# Side-chain choices for a minibinder against a hemerythrin-like protein

The binder covers a mostly helical surface on a hemerythrin-like domain-containing protein from Oceanospirillales. Histidine, valine and leucine side chains form the middle of this patch, and lysines and arginines line its edges.

Target sequence: MKRSEILKPLSREHHVALVHAKRLLAFSEQDADAMLSYWQEVRTAVLADLNRHFEEEELLVQDIDEPLLERFHDEHRQLRGLMQTDNVKQLTIFAMLLTDHIRFEERELFPCLETLHYNILDRNRVS

Starting minibinder, 72 residues: MSLEEIFRELIREVAPDIDEDSLEEAVAFLHSLDRDGFNLSRKELAAVAMAIFEDEDLQETILEAYEKLKAQ

Structure prediction before any mutation:
Amino acid sequence: MKRSEILKPLSREHHVALVHAKRLLAFSEQDADAMLSYWQEVRTAVLADLNRHFEEEELLVQDIDEPLLERFHDEHRQLRGLMQTDNVKQLTIFAMLLTDHIRFEERELFPCLETLHYNILDRNRVS
Amino acid sequence: MSLEEIFRELIREVAPDIDEDSLEEAVAFLHSLDRDGFNLSRKELAAVAMAIFEDEDLQETILEAYEKLKAQ
């Protein structure tokens, strides 16, 4: 299904975030020191992008009455709580949750927003 | 020729019968990753594509198109 012009920029950000999440997970299986070194190199930019991404999404879905948004907000809260972690175990949990959250948005939430709530989505659009 | 047009041509070369919606989603996916300068291994690209796309044939098409780009 074709992604709407409203959600395309957010989907592009998801693709980039997934690369970081999948690299973290691959390192966690093989080399914990490499994982922490990688994260130290990229974390400032990645976290700034994620904070902006979450804020944009939250504004975009304002006033939408949709059961899937309960999970959306809950996972944003959990991810924000993990963003300051600096240990291997918590960083692995962060990467796994980020992967699952992006999959949820791409496969379930975004299609629902486009199909059932497009008028509100269009009214709220970021930029 | 834009980068998006290059990806479109590579994907159509791999999957001539691909539908337009799947084609545009695959182009957008590869374009977003290339613009940020990622040089992904096949294994890395597969892991990311599997998280985004449900269709395994589309996943394989994306991987093959990416390999063609890297091979020149």
């Amino acid at each position: 299904m074709k992604r709407s012009e409203i959600l395309k920029p957010l989907s592009r950000e998801h693709h980039v975030a997934l690369v970081h999440a999948k690299r973290l997970l691959a390192f966690s299986e093989q080399d914990a020191d490499a994982m922490l070194s990688y994260w130290q190199e990229v974390r400032t930019a990645v976290l700034a992008d994620l904070n902006r991404h979450f804020e944009e999404e939250e504004l975009l879905v304002q006033d939408i009455d949709e059961p899937l948004l309960e999970r959306f907000h809950d996972e944003h809260r959990q991810l924000r709580g993990l963003m300051q972690t600096d240990n291997v175990k918590q960083l692995t949990i962060f990467a796994m949750l980020l992967t699952d959250h992006i999959r949820f948005e791409e496969r379930e939430l975004f299609p629902c927003l486009e199909t059932l709530h497009y008028n509100i989505l269009d009214r709220n659009r970021v930029s | 020729m834009s980068l998006e047009e290059i990806f479109r041509e590579l994907i159509r070369e791999v999957a001539p019968d691909i539908d337009e919606d799947s084609l545009e989603e695959a182009v957008a996916f590869l374009h977003s990753l290339d613009r940020d300068g990622f040089n992904l291994s096949r294994k890395e690209l597969a892991a990311v594509a599997m998280a985004i796309f449900e269709d395994e044939d589309l996943q394989e098409t994306i991987l093959e198109a990416y390999e063609k780009l890297k091979a020149q």

All structures and outcomes here are computed rather than measured, with each effect resting on how a prediction model rates the interface. Every substitution is in the binder, and each variant is built on and compared with the reference, the best design so far.

## Helix 3 and the neighbouring loops

Q: What happens with L40M, E44D, A51R and E54N? Binder Leu40, Ala51 and Glu54 touch target Val19, Leu18 and Arg107 respectively, while binder Glu44 forms a salt bridge with target Arg23.

A: The variant comes out far behind in the prediction and has no reliable placement. A long, charged arginine may fit poorly beside target Leu18, but its effect is not isolated.

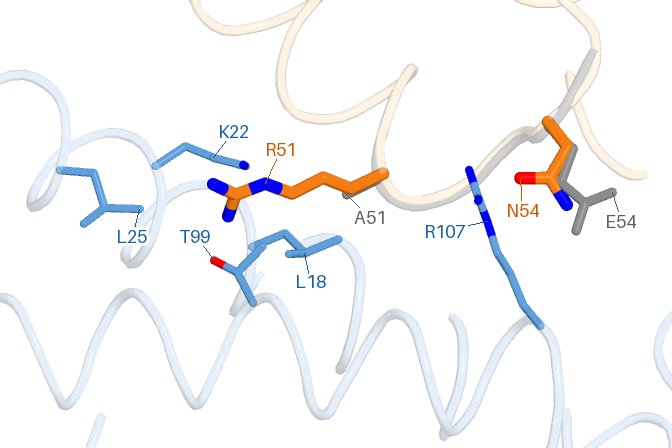
A51R and E54N on the reference pose near target Leu18 and Arg107, with old side chains gray, new ones orange and target residues blue. Throughout, dashed lines are the polar contacts of just the one model drawn; the text goes by what most predictions agree on, which may be fewer bonds.

Q: How do A28G and F38I fare? Binder Ala28 grazes target His15, and binder Phe38 covers target Val16, Val19 and His20.

A: They are predicted to impair binding. The isoleucine keeps both valines but loses target His20, and new polar contacts elsewhere do not compensate. The smaller side chain could be responsible, as could glycine's tendency to loosen a helix.

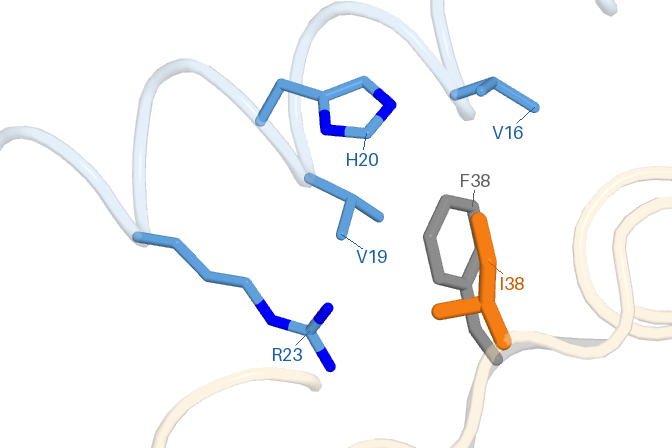
F38I beside target Val16, Val19 and His20.

Q: What follows from E25F, L40W, A47W and E54Q? Binder Glu25 skims the target's N-terminus, while binder Leu40, Ala47 and Glu54 meet target Val19, Lys22 and Arg107 respectively.

A: The set is expected to reduce affinity sharply. No dependable complex emerges, perhaps because three new aromatic side chains are too bulky to accommodate.

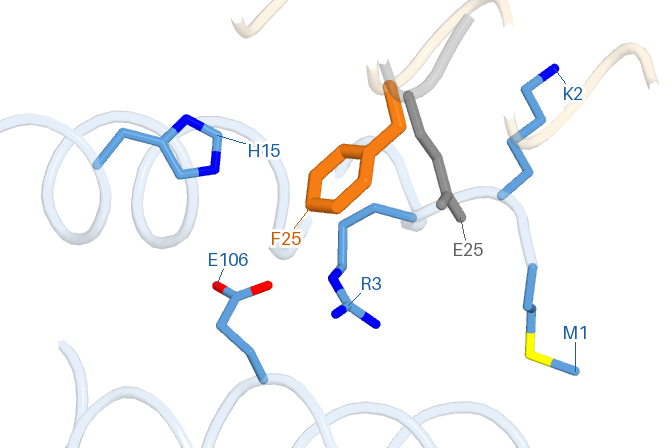
E25F on the reference pose near target Met1, Lys2 and Arg3.

## Around target His15 and Arg12

Q: What do E25A, S32T, F38Y and I52E do together? Binder Glu25 and Phe38 sit as above. Binder Ser32 touches target Arg12 and hydrogen-bonds to His15, and binder Ile52 rests against target His15, Leu18 and Glu106.

A: They are predicted to be strongly deleterious, and the binder's position becomes uncertain. One plausible cause is the new carboxylate between a leucine and a like-charged glutamate on the target.

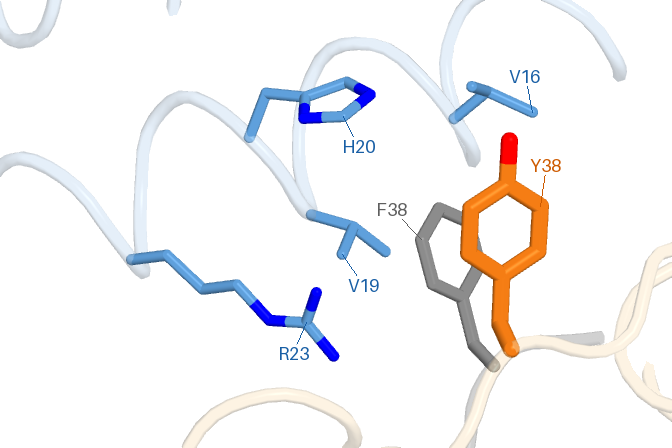
F38Y beside target Val16, Val19 and His20.

Q: How does I52H fare alone, replacing the helix 3 isoleucine that meets target His15, Leu18 and Glu106?

A: It falls far behind in the prediction. The histidine keeps all three neighbours and adds a hydrogen bond to target His15, so the contacts do not explain the result.

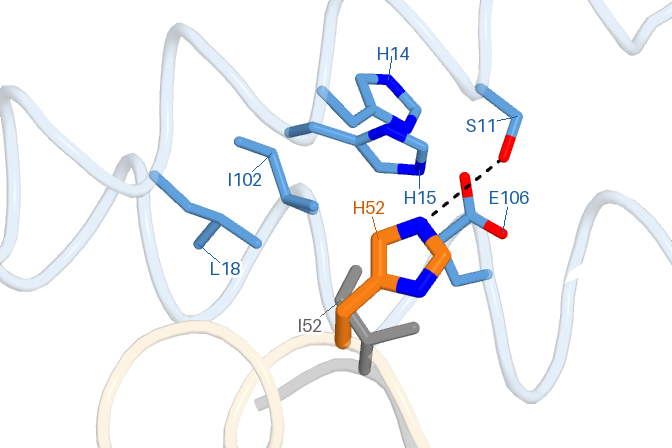
I52H among target His15, Leu18 and Glu106.

Q: What is the effect of E25K, F29Y, F38H and A51V? Binder Glu25 lies by the target's N-terminus, and binder Phe29 touches target His15. Binder Phe38 covers target Val16, Val19 and His20, and binder Ala51 meets target Leu18.

A: The combination is predicted to impair binding severely and yields no trustworthy arrangement. Making both phenylalanines more polar may weaken their packing, though any of the four substitutions could contribute.

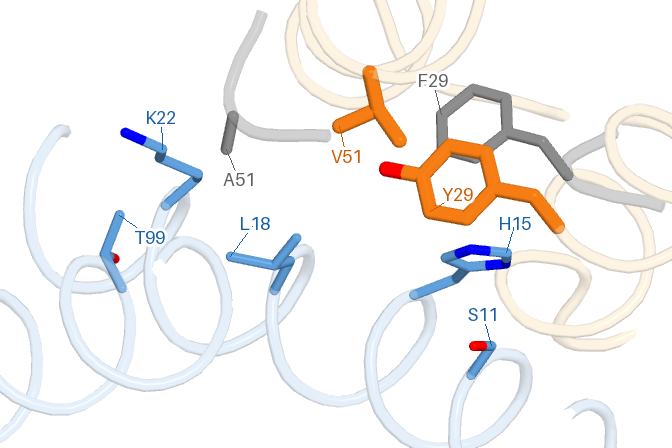
A51V and F29Y on the reference pose near target His15 and Leu18.

Q: What about S32K, at the helix 2 serine that touches target Arg12 and hydrogen-bonds to target His15?

A: It is expected to reduce affinity greatly, and the model cannot place the binder with confidence. Lysine is probably too long for this spot, and it would bring positive charge close to target Arg12.

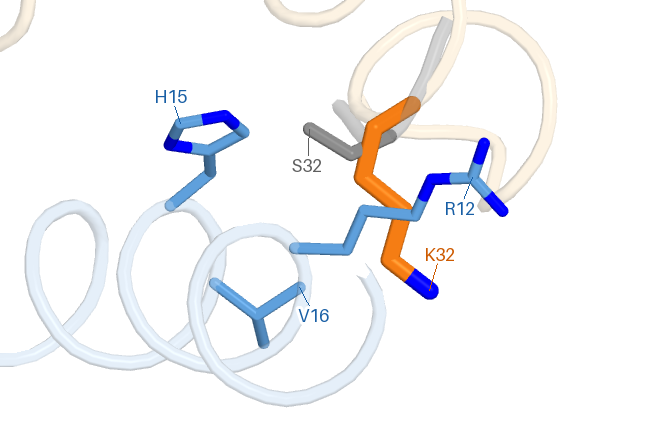
S32K beside target Arg12, His15 and Val16.

Q: What about A28D, one turn earlier in helix 2, where the alanine only brushes target His15?

A: It is predicted to be beneficial, and this variant becomes the reference. The aspartate reaches target Lys8 and forms a salt bridge with target Arg12. A negative charge likely suits this basic edge, which the alanine leaves unused.

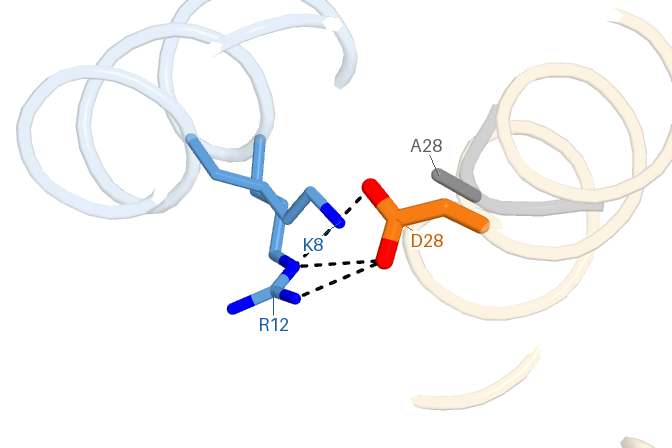
A28D beside target Lys8 and Arg12.

Q: How does F29Y fare, adding a hydroxyl to the helix 2 ring that lies against target His15?

A: It is predicted to be highly deleterious, with no reliable binding geometry. Since only a hydroxyl is added, the ring probably occupies a snug site with no room or partner for a polar group.

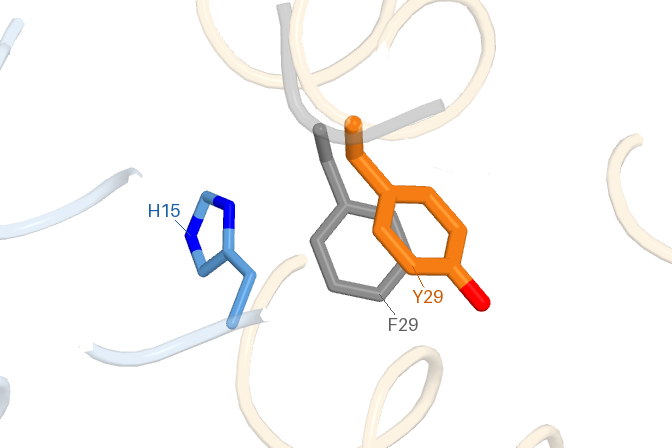
F29Y on the reference pose beside target His15.

Q: What results from D21S, F29H, F38I and A51I? Binder Asp21, Phe29 and Ala51 contact target Lys2, His15 and Leu18 respectively, and binder Phe38 spans target Val16, Val19 and His20.

A: The variant trails far behind in the prediction, and its contacts cannot be read reliably. Losing both phenylalanines is a reasonable suspect, in line with the earlier substitutions at those positions.

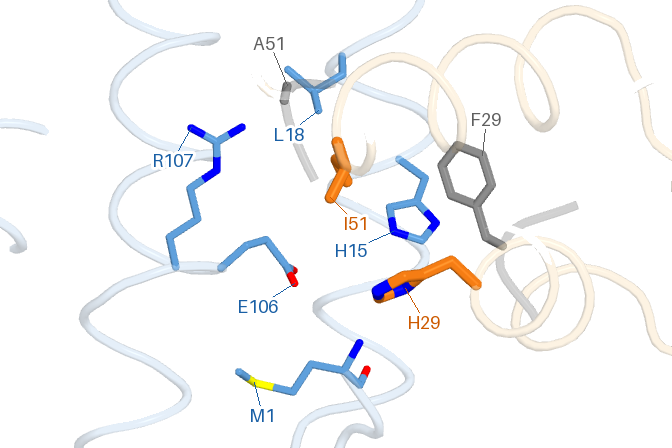
A51I and F29H near target His15, Leu18 and Glu106.

## The charged rim

Q: What do R8K, E24R, E25K and E54D do? Binder Arg8 has no steady target contact. In this reference, binder Glu24 forms a salt bridge with target Lys2, and binder Glu25 touches that lysine and hydrogen-bonds to the backbone of target Arg3. Binder Glu54 lies against target Arg107.

A: They are expected to reduce affinity. Both polar links to the target's N-terminus disappear, and binder Asp28 switches its salt bridge from target Arg12 to Lys8. Binder Asp54 gains a bridge to target Arg107, but two charge reversals beside a basic segment may outweigh it.

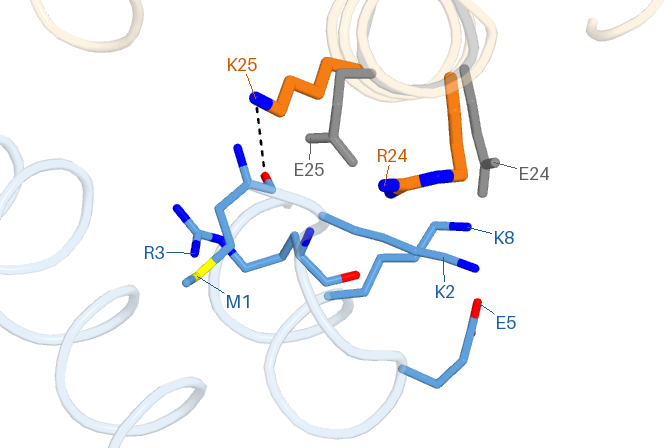
E25K and E24R near target Met1, Lys2 and Arg3.

Q: How do E44D, V48W, F53D and E54V fare? Binder Glu44 pairs with target Arg23, and binder Val48 sits on target Leu18 and Val19. Target Arg107 hydrogen-bonds to the backbone of binder Phe53 and touches binder Glu54.

A: They are predicted to impair binding heavily, leaving no convincing complex. Tryptophan may overfill the valine's site, and the shorter acid may struggle to reach target Arg23.

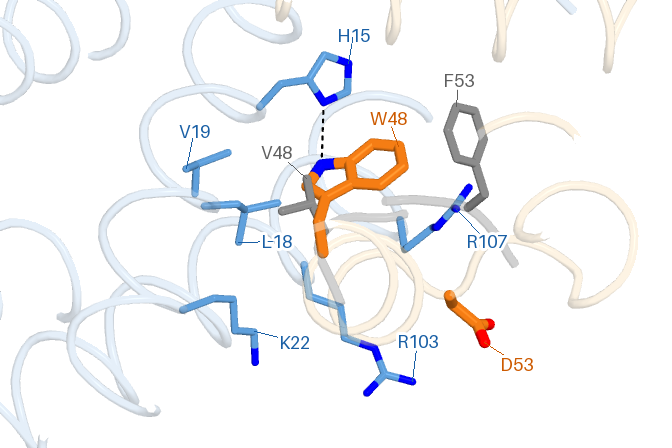
V48W and F53D near target Leu18, Val19 and Arg107.

Q: What happens with E44V and E54R, at the binder glutamates facing target Arg23 and Arg107?

A: The pair comes out far behind in the prediction, without a settled placement. Removing one arginine's salt-bridge partner and setting a like charge beside the other probably spoils the electrostatic match.

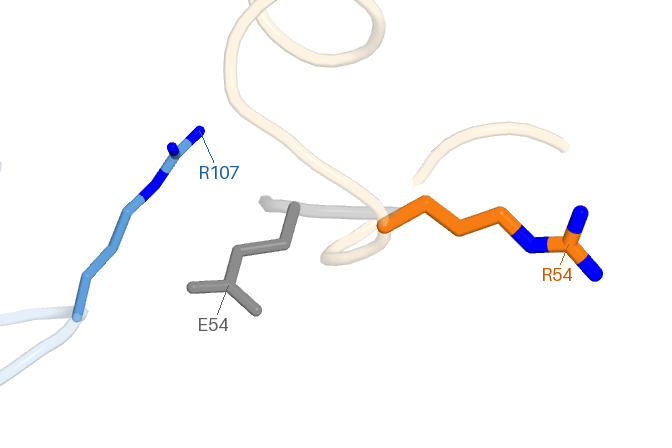
E54R on the reference pose beside target Arg107.

## The end of helix 3 and the hydrophobic patch

Q: What is the effect of E25K with A51V? Binder Glu25 contacts target Lys2 and the backbone of target Arg3, and binder Ala51 touches target Leu18.

A: The pair is expected to enhance affinity, and the variant becomes the reference. The valine keeps target Leu18, reaches target Thr99 and Arg103, and makes a backbone hydrogen bond to target Arg107. The lysine touches target Lys2 but lacks the bond to Arg3. Wider packing by the valine may explain the gain, though neither substitution is tested alone.

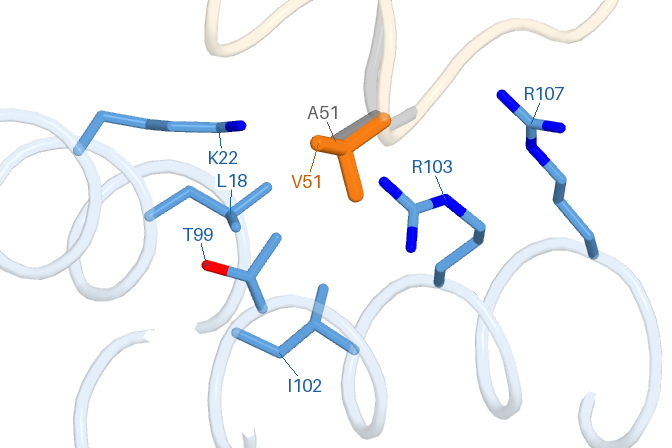
A51V among target Leu18, Thr99, Arg103 and Arg107.

Q: What follows from K25E, D36A, V51A and I52Y? Binder Lys25 touches target Lys2, and binder Asp36 touches target Val16. Binder Val51 has the contacts just described, and binder Ile52 meets target His15, Leu18 and Glu106.

A: The variant comes out ahead in the prediction and takes over as the reference. The tyrosine keeps the isoleucine's neighbours and hydrogen-bonds to target His15 and Glu106. Binder Ala36 offers target Val16 a nonpolar partner, the backbone of binder Ala51 bonds to target Arg103 and Arg107, and binder Glu25 only grazes target Met1. Because K25E and V51A undo the previous step, the advantage over A28D alone belongs to D36A, I52Y or both.

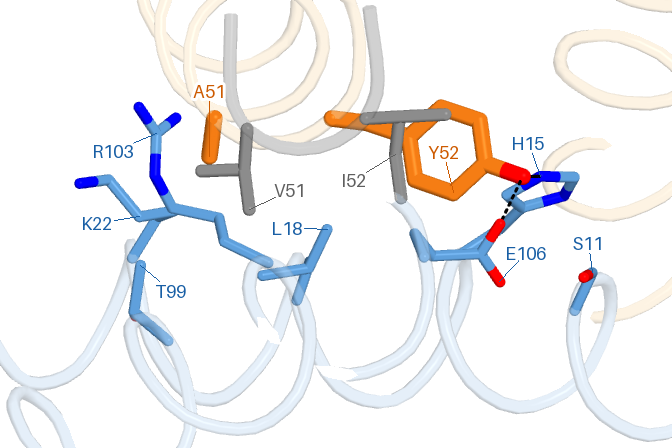
I52Y and V51A near target His15, Leu18, Arg103 and Glu106.

Q: How do D21W, D28E, V48Q and E54Y fare? Binder Asp21, Asp28 and Glu54 face target Lys2, Arg12 and Arg107 respectively, and binder Val48 nestles among target Leu18, Val19 and Lys22.

A: They are predicted to be strongly deleterious, and the binding geometry is unresolved. Likely costs include a polar amide on the hydrophobic patch and the loss of two acids near basic target residues.

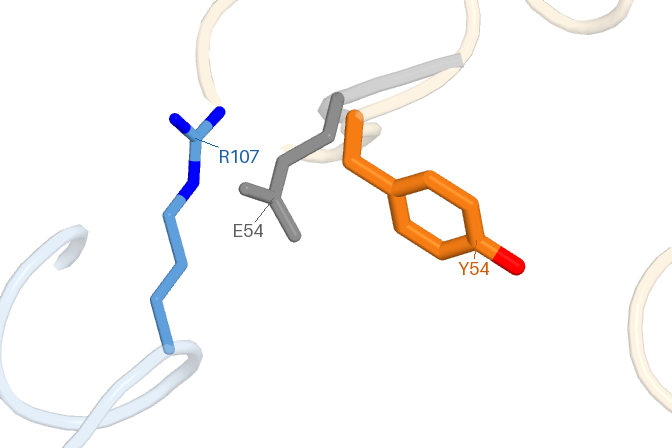
E54Y on the reference pose beside target Arg107.

Q: What do F38Y and A47E do? Binder Phe38 covers target Val16, Val19 and His20, and binder Ala47 leans on target Lys22.

A: They are predicted to impair binding. The tyrosine keeps its neighbours and hydrogen-bonds to target His20, but the glutamate hardly reaches target Lys22. Binder Glu54 gains a salt bridge to target Arg103, while binder Ala36 leaves target Val16 and backbone bonds to target Arg103 and Arg107 are lost. A small shift of the binder may cost more than the new bonds return.

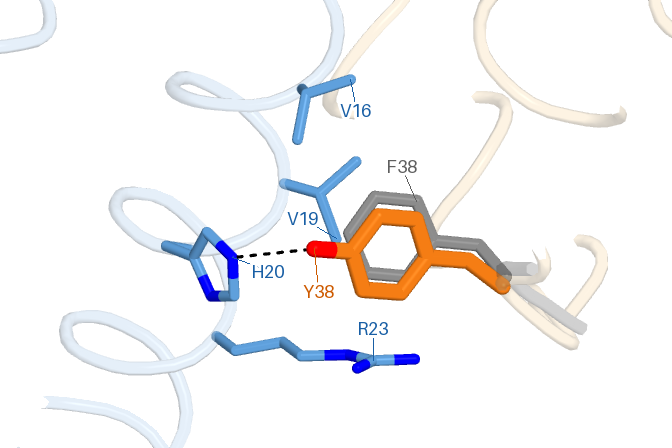
F38Y beside target Val16, Val19, His20 and Arg23.

## The whole interface

The best design is the variant made with K25E, D36A, V51A and I52Y. It differs from the start by A28D, D36A and I52Y, and it comes out far ahead of the start in the prediction, with a confidently modelled interface.

Final sequence: MSLEEIFRELIREVAPDIDEDSLEEAVDFLHSLDRAGFNLSRKELAAVAMAYFEDEDLQETILEAYEKLKAQ

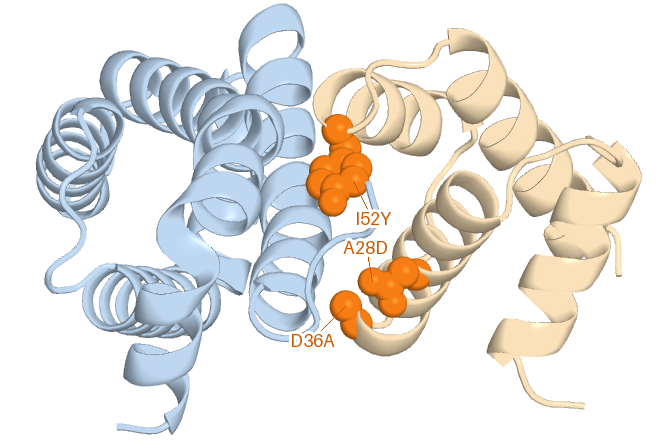
The final complex, with the target pale blue, the binder pale orange and the side chains that differ from the start as orange spheres.

Around target His15, the predictions favor binder Phe29, a small hydrogen-bonding Ser32, and a Tyr52 that also reaches target Glu106. Over target Val16, Leu18 and Val19, they favor nonpolar binder residues: Ala36, Phe38, Leu40, Val48, and alanine or valine at position 51. At the rim, they favor acids, with binder Asp28, Glu44 and Glu54 facing target Arg12, Arg23 and Arg107.

The clearest substitutions to avoid are F29Y, S32K and I52H, each predicted to be strongly deleterious alone. Combined variants also argue, less directly, against bulky or polar groups at binder position 48, replacing binder Phe38, and removing the acids that face the target's arginines.